# Reading a nanobody interface with a helix-turn-helix protein

The target is a helix-turn-helix protein, or possibly one domain of it. The binder, a nanobody, sits on a patch of helices and loops that offers charged side chains, hydrophobic surface and exposed backbone.

Target sequence: MDYTKLGKRIREERLRLNLTQEKLSEEVGISTAYLGQIERGERSVTLDKLISLANYLGVTVDFLLADYISSDEDLNLSRLTQLFHGKSATEKEMAVNMVKLLFAYTDGKFSGDTEIENKK

Starting nanobody: ELQLVESGGGLVQAGGSLTVSCAASGRGFSIRRMGWSRQAPGKERELVAVIFVYGRTLYADTVKGRFTISRDNAKNTLYLQMNSLKPEDTAMYYCAAIKYSPGRKEYWGQGTQVTVSG

Co-folded model of the target and the binder:
Amino acid sequence: MDYTKLGKRIREERLRLNLTQEKLSEEVGISTAYLGQIERGERSVTLDKLISLANYLGVTVDFLLADYISSDEDLNLSRLTQLFHGKSATEKEMAVNMVKLLFAYTDGKFSGDTEIENKK
Amino acid sequence: ELQLVESGGGLVQAGGSLTVSCAASGRGFSIRRMGWSRQAPGKERELVAVIFVYGRTLYADTVKGRFTISRDNAKNTLYLQMNSLKPEDTAMYYCAAIKYSPGRKEYWGQGTQVTVSG
């Protein structure tokens, strides 16, 4: 497995926070040499250290691994494509409108808007 | 989309204090960190302070001990308390928010001007 893309994402986020390798390695409990190898893609990272890096950098594990794992978006689009198979244009439009209402609700839920719940 | 609007900038004497704020509206879930950056005329934008989802903070060395970043989640408002202001703190101050799902995306406000007279 090629770790270069993971290492690059870690390095880029570290630099955006103006952190040295020394500071980041100290905070996550690894040697500076090991962090350098991780960032250059020369070494893998254990799951516990990947989580520690993500937490300290304020990123998600999904973001760090995005180039290696099929995105949930791609998988969910495939599932939706299967659901739309054999449906009429009217049925597809209704399904799209239901999704729009759902996303309006989820956006509203984090901002306190709950009107989507009432439109079903 | 997430929208950020800064306010509270102005003219202040050296040694004085000022608080700028950033109101966030729109779709704001999944934000992992927020922060302040500043840009003086003719200079590159520089990171000033960051606050993470769990409350940890980071500060640029030039502002440590003088500036305090905080967040009021009930009001969706980010604050930067600036004390012991110096003329070199004069800049346009920008609020930023960064989300990482579905992908990395940065949101920036229009900025608020802070001017420190000596």

All structures and binding effects here are model predictions, not experimental observations. Numbering runs sequentially along each chain, without an antibody scheme.

At the start, target Glu13 forms salt bridges with binder Arg33 and Arg104 and a hydrogen bond with binder Tyr100. Target Leu17 lies against binder Leu47, Val50, Phe52 and Leu58. Each round mutates the baseline, the best design so far, and only an improvement is carried forward.

## Round 1: Arg33 to Ser

If CDR1 Arg33 goes to Ser, the baseline is predicted to be much the better binder. Besides pairing with Glu13, the arginine touches target Leu17 and hydrogen bonds to the backbone of target Leu57. Serine is probably too short for these contacts, though the variant cannot be placed reliably.

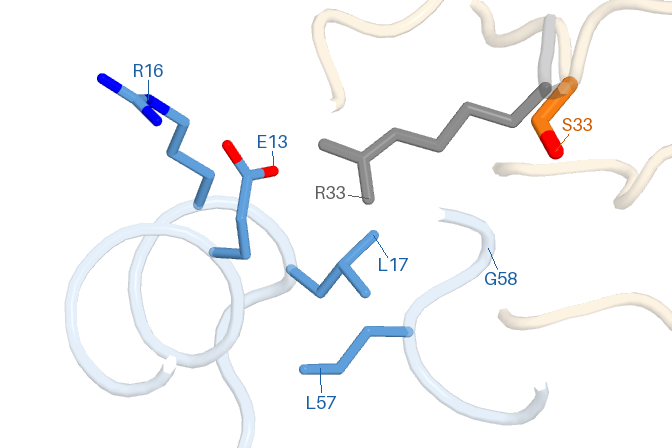
Arg33 to Ser, overlaid on the earlier pose, with the old side chain gray, the new one orange, and target residues including Glu13, Leu17 and Leu57 blue. Dashes in these pictures mark polar contacts in a single prediction; the text goes by what most predictions agree on, which may be fewer bonds.

## Round 2: Arg104 to Ile

With Arg104 to Ile in CDR3, the nanobody is expected to bind far worse. Arg104 pairs with target Glu13 and rests against target Phe63 and Arg16, despite the latter's like charge. Isoleucine cannot form the salt bridge, a plausible cause, but the variant's pose is too uncertain to tell.

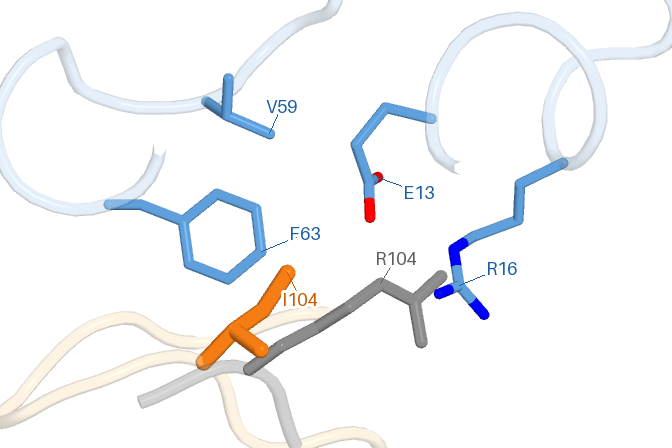
Arg104 to Ile, with target Glu13, Arg16, Val59 and Phe63.

## Round 3: Pro102 to Arg

Pro102 to Arg in CDR3: a better predicted binder, and the new baseline. Proline makes no lasting contact. Arginine hydrogen bonds to the target backbone at Ala66 and Ile69 and lies against Ala66 and Ser71, while its own backbone bonds to target Arg9. Binder Ser101 also gains a backbone-to-backbone hydrogen bond with target Phe63. Both the longer reach and release from proline's ring may help.

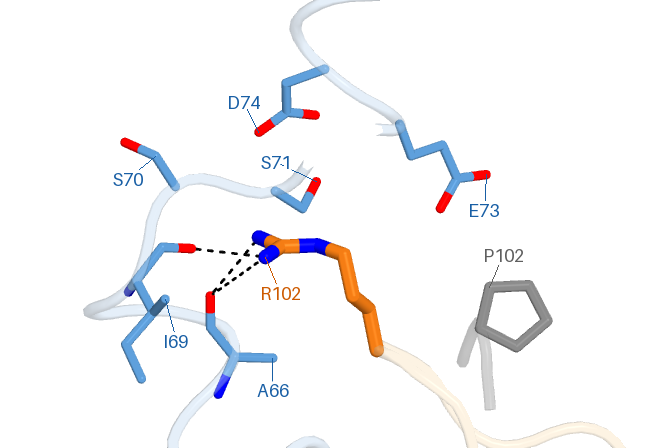
Pro102 to Arg, with the old binder laid onto the new pose, near target Ala66, Ile69 and Ser71.

## Round 4: Arg102 to Asn

Taking Arg102 to Asn leaves the baseline ahead in predicted binding. Asparagine finds no consistent partner, and the bond between binder Ser101 and target Phe63 disappears. Simply being free of proline therefore seems insufficient; arginine's length or charge probably matters.

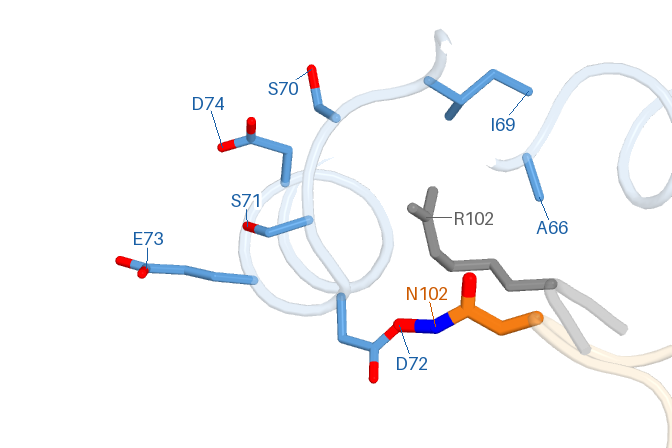
Arg102 to Asn, with target Ala66 and Ile69 through Asp74.

## Round 5: Arg56 to Phe

Given Arg56 to Phe in CDR2, the nanobody is predicted to bind far worse. The ring keeps contact with target Tyr56 but cannot reproduce arginine's hydrogen bonds to the target backbone at Asn55 and Tyr56. A new contact between binder Tyr54 and target Asn55 apparently does not compensate.

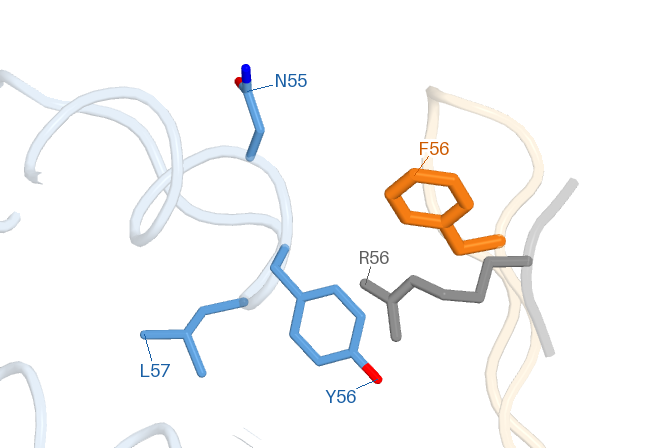
Binder Arg56 to Phe, with target Asn55, Tyr56 and Leu57.

## Round 6: Arg32 to Tyr

Arg32 to Tyr in CDR1: stronger predicted binding, so it joins the baseline. Arginine touches target Val59 and Thr60, whereas tyrosine has no regular contact. Elsewhere, binder Glu106 gains a salt bridge with target Arg16. Binder Arg33 loses its Glu13 salt bridge and its contact with target Gly58, and binder Arg102 loses its bond to target Ala66. This mixed exchange does not clearly explain the gain.

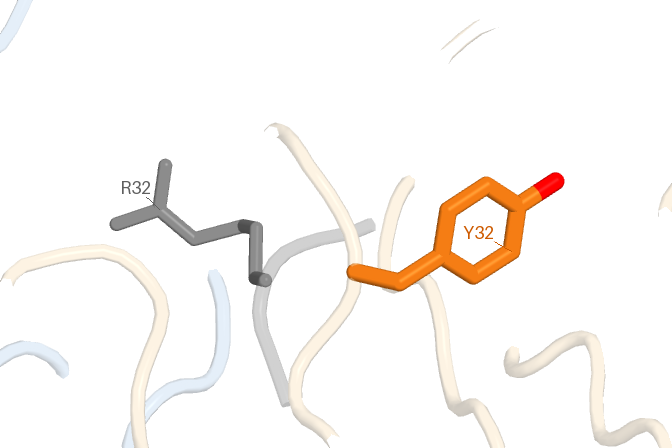
Arg32 to Tyr, with the old binder laid onto the new pose and no target residue close enough to draw.

## Round 7: Tyr54 to Leu

If CDR2 Tyr54 goes to Leu, predicted binding roughly matches the baseline, so tyrosine stays. Neither side chain engages the target consistently, and an added contact between binder Arg102 and target Ser71 brings no evident benefit.

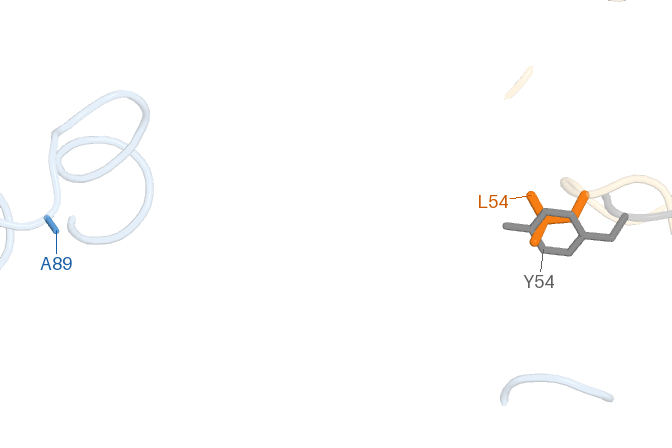
Tyr54 to Leu, with target Ala89.

## Round 8: Tyr100 to Trp

With Tyr100 to Trp in CDR3, the nanobody is expected to bind far worse. Both residues hydrogen bond to target Glu13 and contact target Val59 and Phe63. However, binder Arg33 loses its bond to target Leu57, and the backbone of binder Ser101 loses its bonds to target Thr60 and Phe63. The larger ring may keep its own contacts by displacing its neighbours.

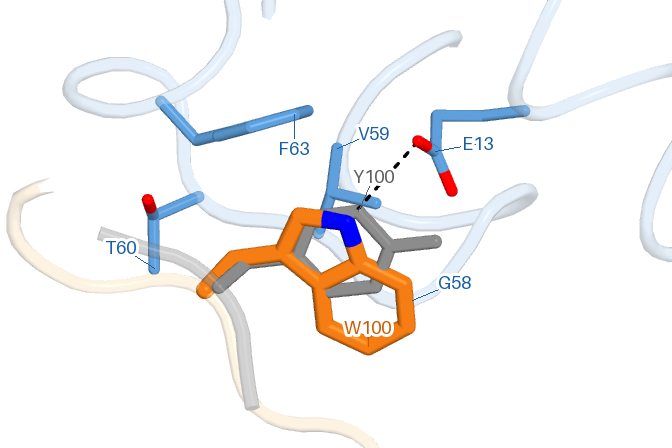
Tyr100 to Trp, with the old binder laid onto the new pose, beside target Glu13, Val59, Thr60 and Phe63.

## Round 9: Leu58 to Arg

Leu58 to Arg in CDR2: a worse predicted binder. The side chain trades target Leu17 for Leu19, while binder Leu47 picks up target Asn18. A flexible, charged residue probably covers Leu17 less well than a compact hydrophobic one.

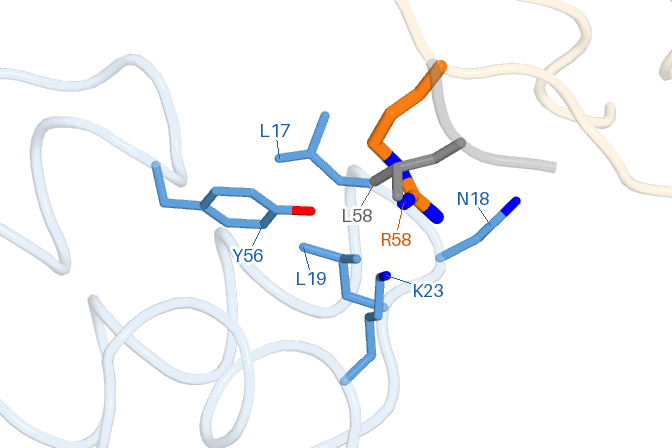
Leu58 to Arg, with target Leu17, Asn18, Leu19, Lys23 and Tyr56.

## Round 10: Tyr54 to Phe

Changing Tyr54 to Phe leaves variant and baseline about level in predicted binding, and the baseline stands. Neither ring holds a target contact, so the hydroxyl looks dispensable. Binder Arg102 regains its bond to the backbone of target Ala66, to little effect.

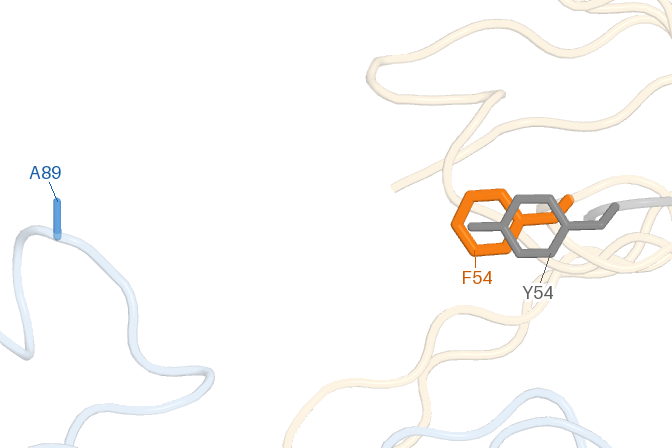
Tyr54 to Phe, with target Ala89.

## Round 11: Arg33 to Gln

Given Arg33 to Gln, the nanobody is predicted to bind about as well, and arginine is retained. In this baseline Arg33 lacks its salt bridge and sits near the like charge of target Arg16. Glutamine removes that charge and bonds to the target backbone at Gly58 instead of Leu57, while binder Phe52 loses touch with Leu57.

Glutamine may reach backbone that serine cannot, although the two mutations are made in different baselines and are not strictly comparable.

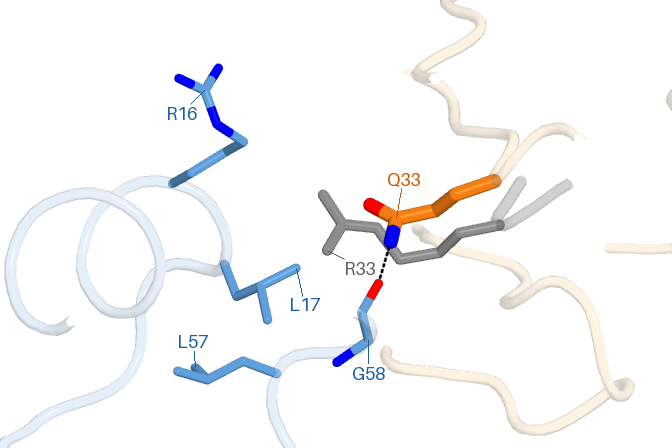
Arg33 to Gln, with target Arg16, Leu17, Leu57 and Gly58.

## Round 12: Ile31 to Lys

Ile31 to Lys in CDR1: better predicted binding, and the mutation is carried forward. Neither residue makes a persistent contact with the target, so the contacts offer no explanation. Lysine may simply suit a solvent-facing position better.

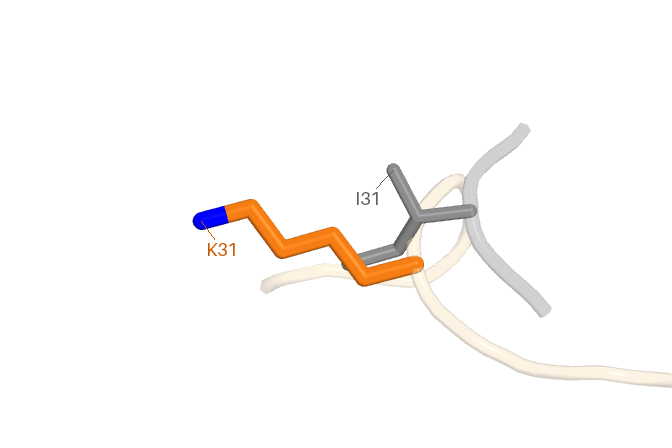
Ile31 to Lys, with no target residue near enough to show.

## Round 13: Arg56 to Lys

If Arg56 goes to Lys, the baseline is expected to remain the better binder. Lysine keeps the contact and backbone bond with target Tyr56 but drops the bond to target Asn55. Since charge is conserved, arginine's advantage probably lies in its broad guanidinium group, which can span neighbouring carbonyls.

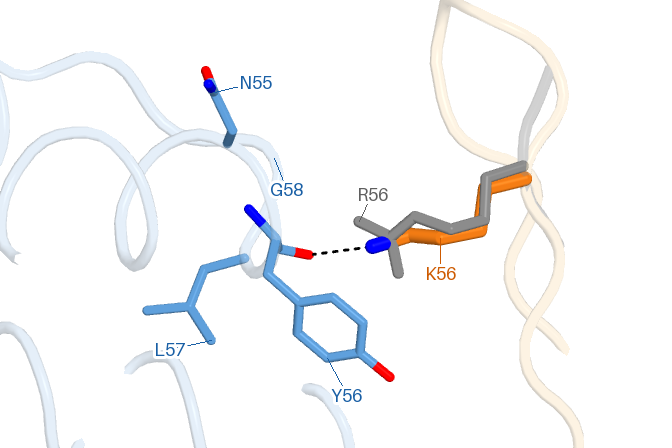
Binder Arg56 to Lys, with target Asn55 through Gly58.

## Round 14: Tyr54 to His

With Tyr54 to His, the nanobody is predicted to bind much as before, so the baseline is unchanged. Histidine, like tyrosine, has no settled partner on the target. Binder Phe52 loses contact with target Leu57 at no apparent cost.

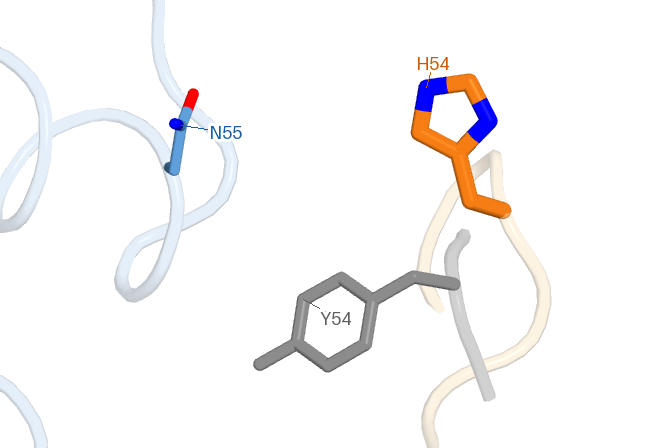
Tyr54 to His, with target Asn55.

## Round 15: Arg102 to Pro

Arg102 to Pro, restoring the starting residue: weaker predicted binding. The bond to target Ala66 and the contact with target Ile69 vanish. So do binder Ser101's backbone bonds to target Thr60 and Phe63, and binder Glu106's salt bridge with target Arg16. Arg102 thus appears to help position the surrounding loop.

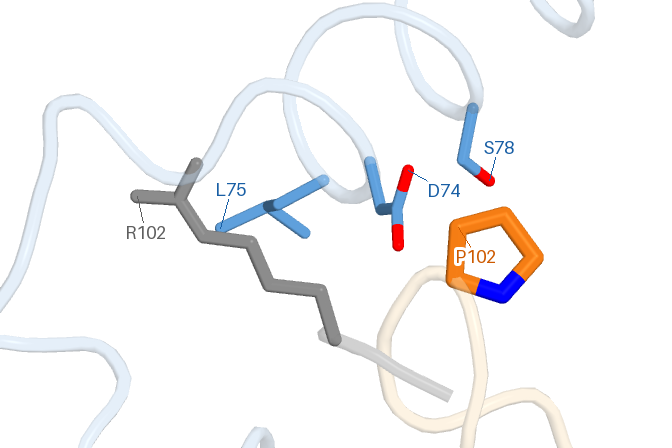
Arg102 to Pro, with the old binder laid onto the new pose, near target Asp74, Leu75 and Ser78.

## Round 16: Phe52 to Tyr

Taking CDR2 Phe52 to Tyr leaves the baseline the stronger predicted binder. The ring stays against target Leu57 and Gly58 but leaves Leu17, instead touching target Tyr56 and hydrogen bonding to its backbone. Binder Arg102 adds contacts with target Arg9 and Ser71. Covering Leu17 seems worth more than these gains.

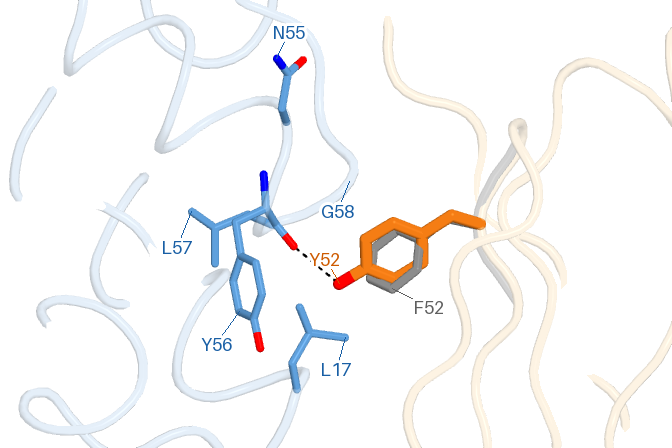
Phe52 to Tyr, with the old binder laid onto the new pose, beside target Leu17 and Asn55 through Gly58.

## Round 17: Leu58 to Phe

Given Leu58 to Phe, the nanobody is expected to bind worse. Phenylalanine keeps target Leu17 and Leu19 and adds target Tyr56, and binder Arg102 again picks up target Arg9 and Ser71. But binder Val50 comes away from Leu17, and binder Glu106 loses its salt bridge. The bulkier ring may crowd an already well-fitted cluster.

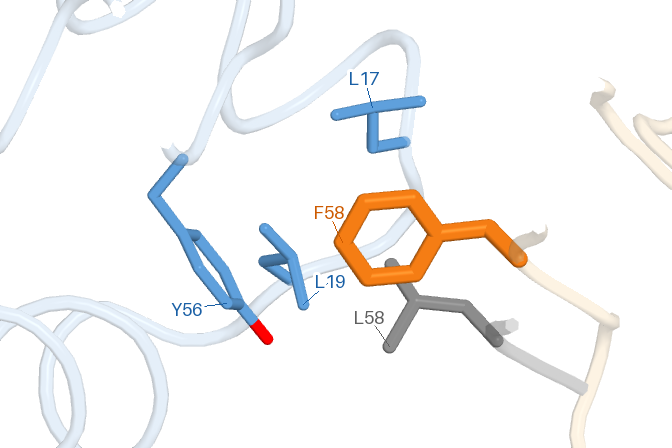
Leu58 to Phe, with target Leu17, Leu19 and Tyr56.

## The resulting design: Ile31 to Lys, Arg32 to Tyr and Pro102 to Arg

The best design carries these three mutations and is predicted to bind far better than the start. Its interface is modelled with moderate confidence.

Final nanobody: ELQLVESGGGLVQAGGSLTVSCAASGRGFSKYRMGWSRQAPGKERELVAVIFVYGRTLYADTVKGRFTISRDNAKNTLYLQMNSLKPEDTAMYYCAAIKYSRGRKEYWGQGTQVTVSG

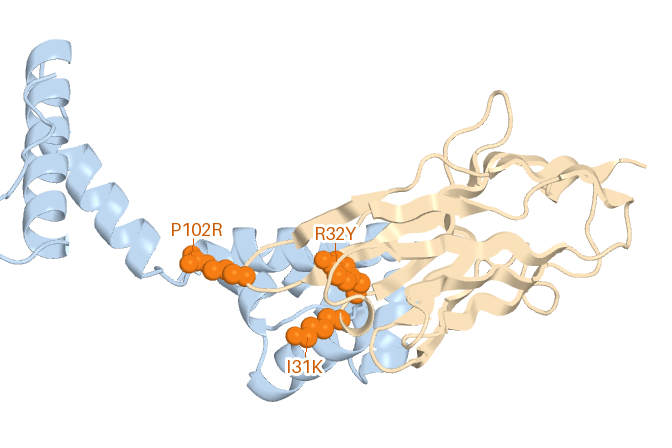
The whole final complex, with the target pale blue, the binder pale orange and the side chains that differ from the start as orange spheres.

## What this target wants from a binder

Around target Leu17, the predictions favor a snug hydrophobic cluster of binder Leu47, Val50, Phe52 and Leu58. Around target Glu13 and Phe63, they favor binder Tyr100 and Arg104, with Ser101 supplying backbone bonds and Glu106 pairing with target Arg16.

The target's exposed backbone appears to call for long hydrogen-bond donors: arginine at binder positions 56 and 102, and arginine or glutamine at 33. Binder Lys31 and Tyr32 are favored for reasons the contacts leave open, while position 54 tolerates every residue tried.

In the binder, the predictions argue against serine at 33, shorter replacements for the arginines at 56, 102 and 104, a hydroxyl at 52, charge or bulk at 58, and a larger ring at 100. They also favor judging a side chain together with its neighbours, since it can keep or add contacts while the interface around it loses others.